Reading a nanobody interface on a bacterial CdiA-CT toxin domain, one change at a time

Our target today is the CdiA-CT RNAse A domain-containing protein from Alcaligenaceae, or possibly one domain of it. CdiA proteins are best known for carrying toxic C-terminal domains from one bacterium into its neighbor. Here is the sequence we work against.

Target sequence: MTAFCVFGITEPLARKSAEAASKTWLAKMSSQERAEVTAATVDAWIRDRTAEMLKNGKPKQVSAAFDAPQFAEDWIALAKRTVKARGLRVMVRGEKTDRHGATVISKRTKRPVIAWVPYQP

The binder is a nanobody, a single antibody domain of 123 residues that usually grips its target with three loops, CDR1, CDR2 and CDR3. The rest of the domain is framework. Residues are numbered straight along each chain, not by an antibody scheme.

Starting binder: QVQLVESGGGLVQAGGSLRLSCAASGSIGEIIVMGWYRQAPGKERELVAAILSERLIVYADSVKGRFTISRDNAKNTVYLQMNSLKPEDTAVYYCNFELESDDPYSVKPDDYWGKGTPVTVSS

In silico complex, binder last:
Amino acid sequence: MTAFCVFGITEPLARKSAEAASKTWLAKMSSQERAEVTAATVDAWIRDRTAEMLKNGKPKQVSAAFDAPQFAEDWIALAKRTVKARGLRVMVRGEKTDRHGATVISKRTKRPVIAWVPYQP
Amino acid sequence: QVQLVESGGGLVQAGGSLRLSCAASGSIGEIIVMGWYRQAPGKERELVAAILSERLIVYADSVKGRFTISRDNAKNTVYLQMNSLKPEDTAVYYCNFELESDDPYSVKPDDYWGKGTPVTVSS
Repeated sequence: MTAFCVFGITEPLARKSAEAASKTWLAKMSSQERAEVTAATVDAWIRDRTAEMLKNGKPKQVSAAFDAPQFAEDWIALAKRTVKARGLRVMVRGEKTDRHGATVISKRTKRPVIAWVPYQP
Repeated sequence: QVQLVESGGGLVQAGGSLRLSCAASGSIGEIIVMGWYRQAPGKERELVAAILSERLIVYADSVKGRFTISRDNAKNTVYLQMNSLKPEDTAVYYCNFELESDDPYSVKPDDYWGKGTPVTVSS
């Protein structure tokens, strides 16, 4: 089954990821140490991390998988009018290639590695 | 396949200093938190220090004022400067990286651990 999705960076997902990381971070502190950390400092980090992801973050899967590329294209159109986003691109399950275009072969299975690769209609 | 490689451990007299470092070997995703833990024989592993940003650093009470954590994002490397070492600092020190998950619907970071570097502080 051929599968399609969208890769990119979206502000809501980047913010949600930064919020989760800050919560994991705060959980490392004792109650006394946590009282010394201001909410403003954590909020500033979340804001700055989210902005950095939008500017320079590595694109990653931001949508569910679809059965046809049209659904991924419709998802991109919706995202562009509703959220801040960067680098939105349709991806397809296919044979991974290296930077020189050669097929990547799994050392374990001796078969092509299957991954999300750019879709080219 | 990512491995974290610690270095800088060893034997030192009380009052001395050591600088630990830890870097990822190979390609690794976005590193969110870098940290150091330690485990002495017969004890539970405990947090020593962790860094989210230069303004968001936590230290165990037992090392505050003596240890300093820092990170170099360009090199995917974390450091621990250990000053005024005491015999009770003797332990195996492990680095830990928390990475952004590859799962687009998961917000829980993935954990990676080093194999550990022993530190012995003699009286």

How does this starting design sit on the target? We can't say with any confidence: the model gives no placement we can trust, so there are no contacts to read yet. Please keep in mind that every structure and every verdict in this talk comes from computation, and nothing has been measured at the bench. Each variant is compared with the baseline, meaning the best design up to that point. As I describe each mutation, try to guess the result before I give it.

1. The first variant carries E100L, in the middle of CDR3. It swaps an acidic side chain for a greasy one of moderate size. What the glutamate touches is unknown, because the baseline has no dependable placement. Binding of this binder to the target, given E100L, is predicted to drop. The baseline stays as it is. The variant can't be placed reliably either, so contacts don't explain the result. The plainest chemical difference is the lost negative charge, and that may be what matters.

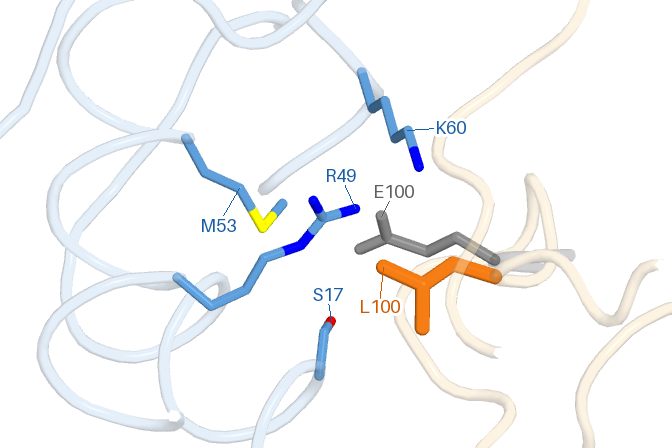
Close-up of E100L, with the old side chain in gray, the new one in orange and target residues S17, R49, M53 and K60 in blue. Throughout, dashed lines are the polar contacts of just the one model drawn; the description keeps to bonds found in a majority of the models.

2. Next come two mutations together: G29S in CDR1 and Y105M in CDR3. The first adds a small polar side chain where there was none, and the second trades an aromatic ring for a flexible, greasy chain. Again, we have no trusted contacts for the old residues. The predicted interface with the target after G29S and Y105M is plausibly more stable, so this pair becomes the new baseline. The complex can now be placed with some confidence, yet neither S29 nor M105 holds a lasting contact with the target. The contacts therefore don't explain the gain, and we can't say which mutation earns it.

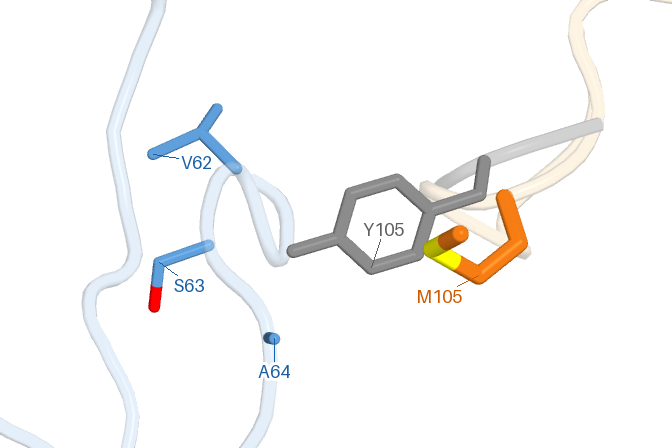
Close-up of Y105M, with target residues V62, S63 and A64.

3. Now we turn to CDR2, with L52F and L56A. In the baseline, the binder's L52 rests against target tryptophans W25 and W45, and its L56 touches the same pair plus T41. One mutation enlarges a greasy side chain and the other shrinks one. So, the L52F and L56A variant versus the baseline: the two are predicted to bind about the same. The baseline is kept. F52 still reaches both tryptophans and adds A21, S22 and R49, while A56 keeps the tryptophans but loses T41. Perhaps the larger ring makes up for the smaller alanine, though the pair can't tell us that for certain.

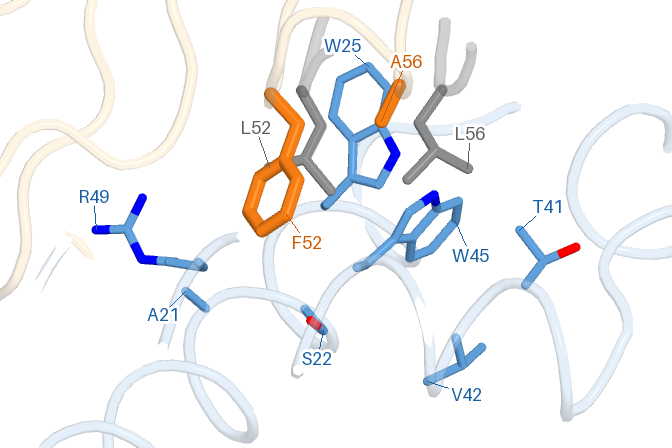
Close-up of L52F and L56A, with target residues A21, S22, W25, T41, V42, W45 and R49.

4. Back to CDR3, for E100Q together with P104I. This time we can see what the old residues do. The binder's E100 forms salt bridges with two basic target residues, R49 and K60, and its P104 lies against target Q61. Binding of this binder to the target, given E100Q and P104I, is expected to fall, and the baseline holds. The variant loses its dependable placement, so there are no new contacts to describe. Glutamine is close to glutamate in size but has no charge, so it can't form those salt bridges. That probably hurts, and it agrees with the E100L result, but P104I may share the blame.

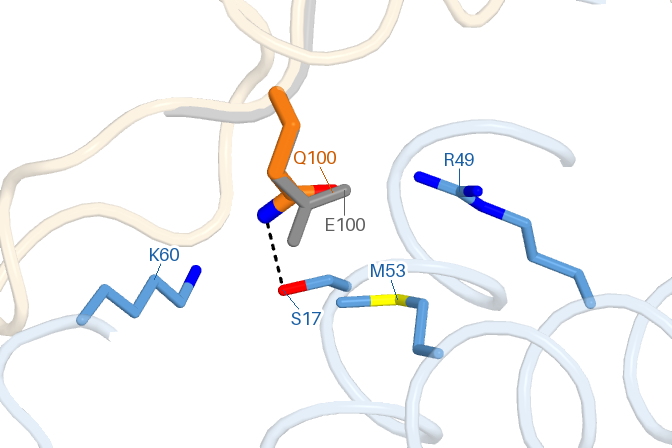
Close-up of E100Q, with target residues S17, R49, M53 and K60.

5. The fifth variant is a gentle one: E30D, in CDR1. The binder's E30 lies along target R49 and forms a salt bridge with it. Aspartate keeps the negative charge on a shorter side chain. The modelled interface with the target after E30D is plausibly about as stable as before, and E30 stays in the baseline. D30 makes only glancing contact with target R49, M53, G57 and K58, and the salt bridge is gone. The shorter reach likely accounts for that loss. Since the prediction hardly moves, this particular salt bridge may not count for much.

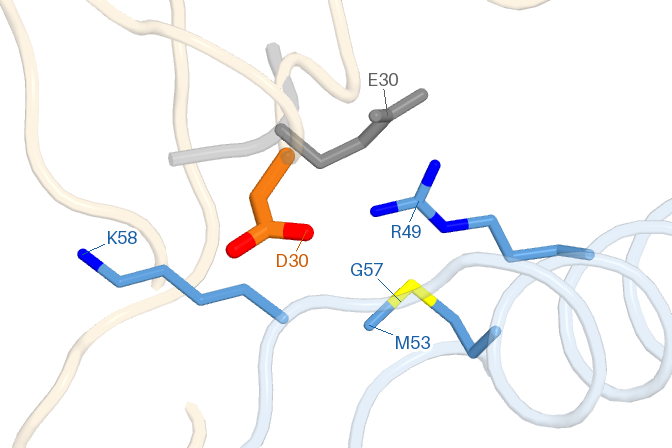
Close-up of E30D, with target residues R49, M53, G57 and K58.

6. Two CDR2 mutations come next, A50L and L56E. The binder's small A50 sits against target W25 and K28, while L56 covers W25, T41 and W45. So we have extra bulk at one position and a negative charge at the other. So, the A50L and L56E variant versus the baseline: the variant is predicted to bind far more weakly. The baseline stands. No reliable placement survives, so we have no new contacts. A charged glutamate is a poor match for the tryptophan surface that L56 covers, which may be part of the problem, but the added bulk at 50 could matter just as much.

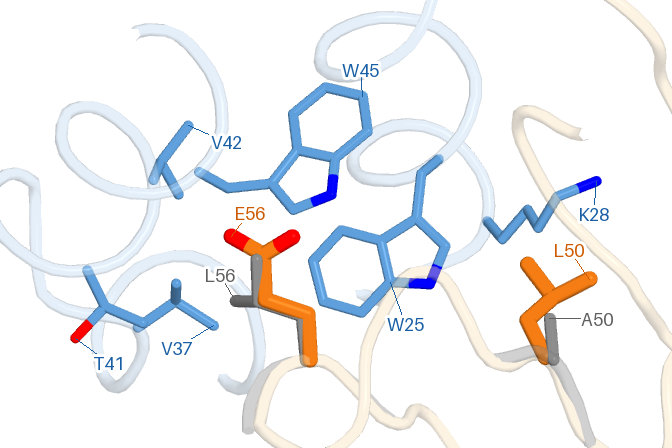
Close-up of A50L and L56E, with the variant laid onto the earlier design's pose, and target residues W25, K28, V37, T41, V42 and W45.

7. We return to position 52 with a single mutation, L52I. The leucine still lies against target W25 and W45. Isoleucine has the same number of atoms and is just as greasy, but it branches closer to the backbone. Binding of this binder to the target, given L52I, is predicted to rise sharply, and I52 joins the baseline. The new side chain touches W25, W45 and also M29, and the backbone of residue 52 hydrogen-bonds to W45. The whole binder settles differently as well: L47 now meets target E33, while L56 gives up W45. A greasy side chain of a better shape for this patch is a fair inference, though it hardly explains so large a gain by itself.

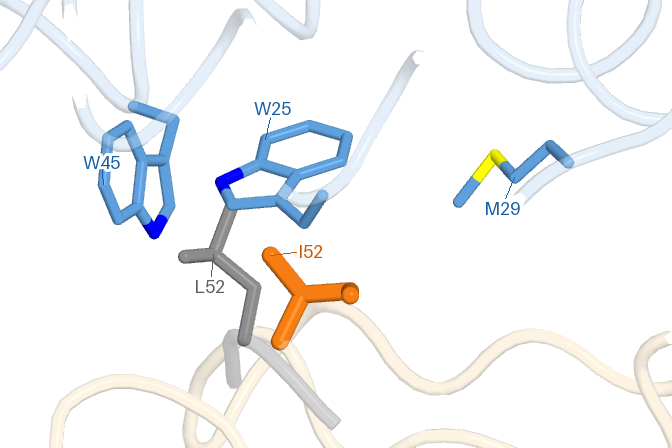
Close-up of L52I, with target residues W25, M29 and W45.

8. Now the start of CDR3, with N96Y. The binder's N96 hydrogen-bonds to target K28 and rests against it. Tyrosine can also hydrogen-bond, but it is much larger. The computed interface with the target after N96Y is plausibly much less stable, so asparagine stays. The variant has no placement we can rely on, and so no contacts to compare. The likeliest reason is size: a bulky ring may not fit where a small polar side chain does.

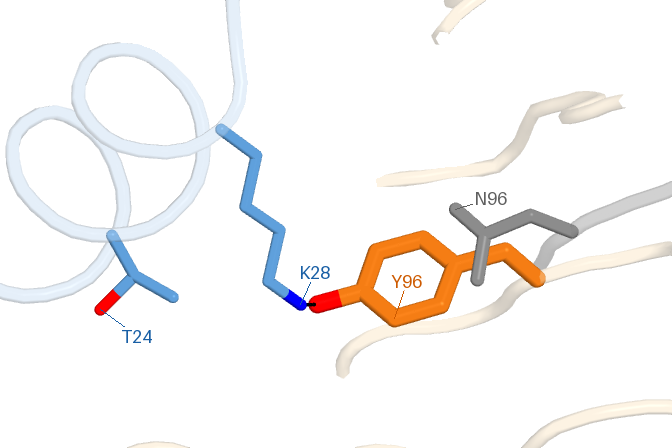
Close-up of N96Y, with target residues T24 and K28.

9. At the far end of CDR3 we try D111P. The binder's D111 forms a salt bridge with the same target lysine, K28. Proline has no charge, and it stiffens the backbone. So, the D111P variant versus the baseline: the variant is predicted to bind much more weakly. The aspartate remains, and the variant's placement is too uncertain to read. Losing the negative charge opposite a lysine is the simplest explanation.

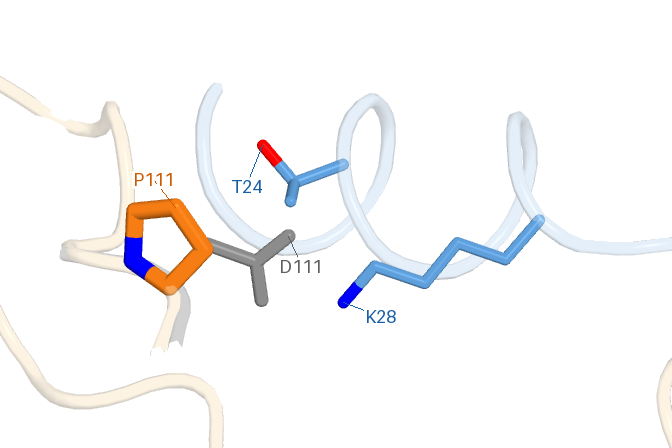
Close-up of D111P, with the variant laid onto the earlier design's pose, and target residues T24 and K28.

10. The same position gives us a finer test, D111E. The charge stays, and the side chain that bridges to target K28 simply grows longer. Binding of this binder to the target, given D111E, is predicted to drop, though not as steeply as with proline. The baseline is unchanged. E111 keeps the salt bridge to K28 and adds a contact with T24, but the neighboring framework residue W113 lets go of K28. So charge alone doesn't seem to be enough here, and the extra length may disturb its surroundings.

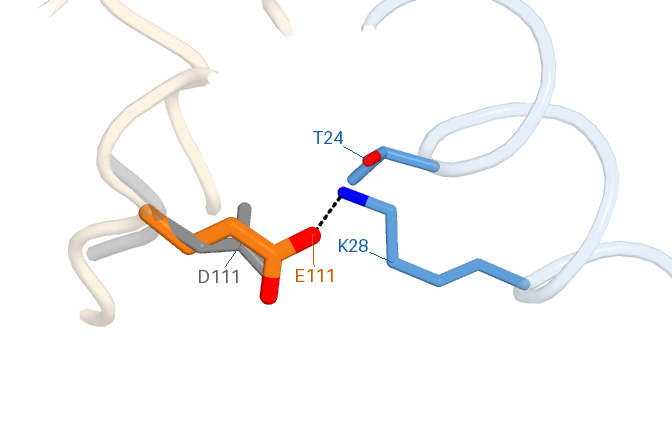
Close-up of D111E, with target residues T24 and K28.

11. Here V33L in CDR1 is joined by N96R in CDR3. The binder's V33 rests against target W25, and N96 holds K28 through a hydrogen bond and close contact. The modelled interface with the target after V33L and N96R is plausibly much less stable, and neither mutation is kept. Once more the placement can't be trusted. Arginine would set a positive charge beside a positive lysine, and it is also far larger than asparagine, so it is a natural suspect. V33L is never separated from it, though, so its share is unknown.

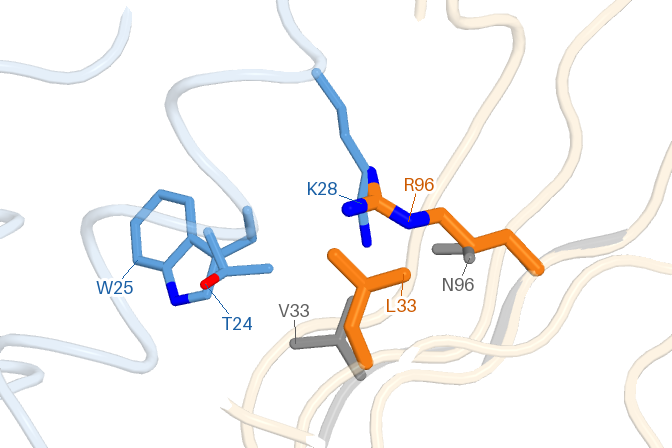
Close-up of V33L and N96R, with the variant laid onto the earlier design's pose, and target residues T24, W25 and K28.

12. In CDR2 we look at L56F. In the current baseline, the binder's L56 leans on target T41. Phenylalanine stays greasy but brings a larger, flat ring. So, the L56F variant versus the baseline: the variant is predicted to bind more weakly, and leucine is retained. F56 touches the same T41, so the listed contacts don't account for the loss. The ring's extra bulk may be awkward here, but that is only a guess.

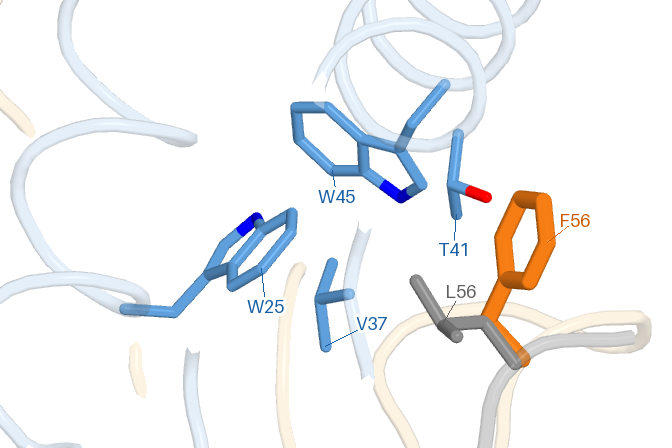
Close-up of L56F, with target residues W25, V37, T41 and W45.

13. The next variant is S101Y, in the middle of CDR3. The binder's small S101 only grazes target K60. Does a big aromatic ring find something to hold? Binding of this binder to the target, given S101Y, is predicted to fall steeply, and serine stays. No dependable placement remains. The old residue did little, so a lost contact is an unlikely cause. The ring's bulk, perhaps forcing the loop out of place, is more plausible.

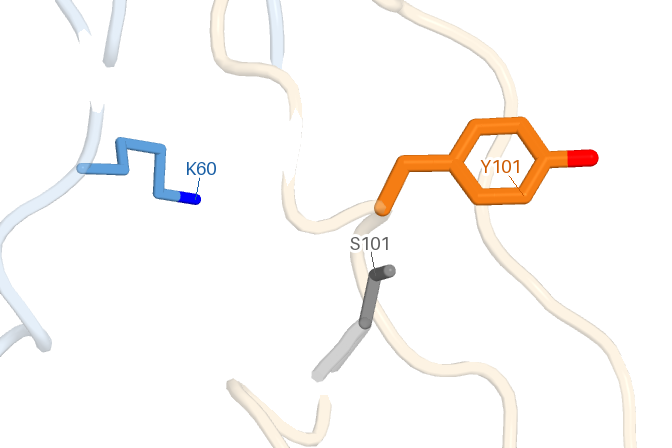
Close-up of S101Y, with target residue K60.

14. Now L56N in CDR2 is combined with D111P in CDR3. The binder's L56 touches target T41, and D111 bridges to K28. The computed interface with the target after L56N and D111P is plausibly much less stable, so the baseline holds. The placement is again unreliable. We have already seen D111P do heavy predicted damage alone, and the lost charge may be enough to explain this result. What the polar asparagine adds, we can't tell.

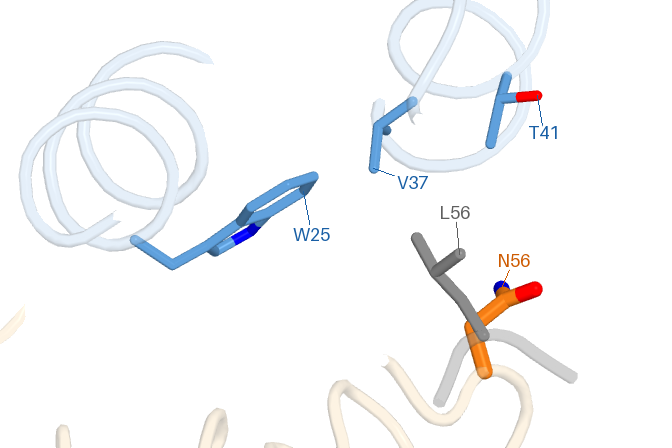
Close-up of L56N and D111P, with the variant laid onto the earlier design's pose, and target residues W25, V37 and T41.

15. We stay in CDR3 for V107T. The binder's V107 touches target L13, K16 and S17. Threonine is nearly the same size as valine but carries a hydroxyl group. So, the V107T variant versus the baseline: the variant is predicted to bind tighter, and T107 enters the baseline. The contacts with K16 and S17 remain, while the one with L13 goes. A more polar side chain probably suits that lysine and serine better.

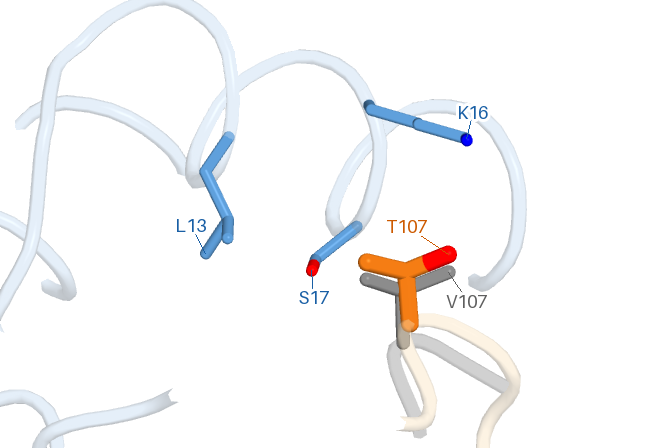
Close-up of V107T, with target residues L13, K16 and S17.

16. Last, P104T, also in CDR3. The binder's P104 lies against target F7, and its backbone shares a hydrogen bond with the backbone of Q61. Binding of this binder to the target, given P104T, is predicted to drop sharply, so proline stays. T104 still touches F7, but the backbone hydrogen bond disappears, and so does a salt bridge between the binder's K64 and target E36. Losing these polar links may explain much of the fall.

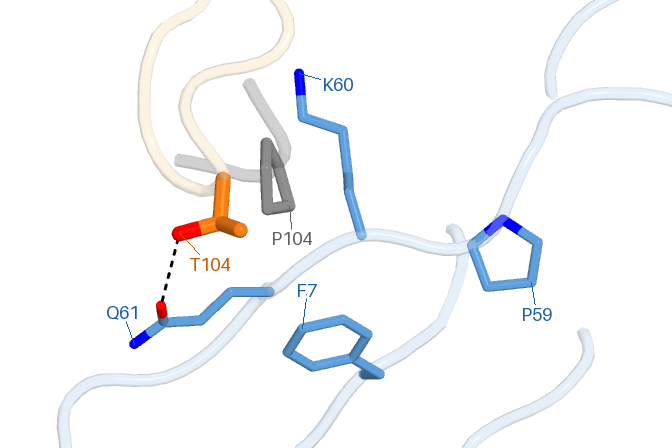
Close-up of P104T, with target residues F7, P59, K60 and Q61.

That leaves the variant from paragraph 15 as the best design overall. It differs from the start by G29S, L52I, Y105M and V107T, and it is predicted to bind far better than the start.

Final binder: QVQLVESGGGLVQAGGSLRLSCAASGSISEIIVMGWYRQAPGKERELVAAIISERLIVYADSVKGRFTISRDNAKNTVYLQMNSLKPEDTAVYYCNFELESDDPMSTKPDDYWGKGTPVTVSS

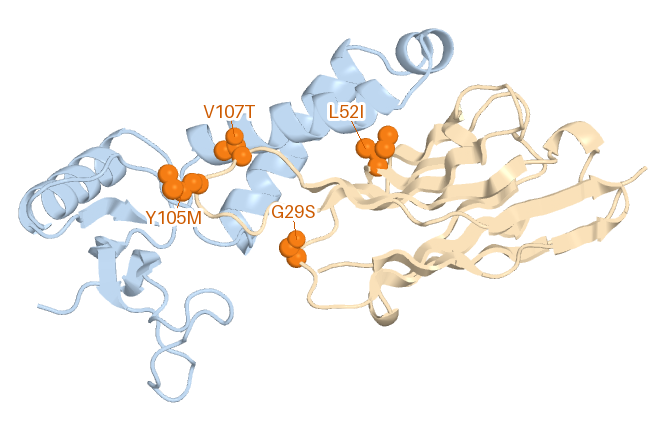
The whole final complex, with the target in pale blue, the binder in pale orange and the side chains that differ from the start as orange spheres.

So what does this target want from a binder? The predictions favor a greasy CDR2 set against target W25 and W45. Isoleucine at 52 is the clearest preference. Leucine at 56 looks better than phenylalanine, and the charged or polar swaps there fared badly, though always alongside a second mutation.

Around that patch, the target offers positive charges that call for acidic partners. D111 answers K28, and both its charge and its short length seem to matter. E100 answers R49 and K60, and both of its uncharged replacements are predicted to be weaker, one of them in a pair. E30 also meets R49, but appears more forgiving. Next to K28, position 96 favors a small polar asparagine over a large tyrosine or, in a paired test, a positive arginine.

At the edge, P104 is worth keeping for F7 and Q61, and threonine at 107 suits K16 and S17. The things to avoid are bulk at 96 and 101, and the loss of negative charge at 100 and 111. Treat all of this as a set of computed preferences, still waiting for an experiment.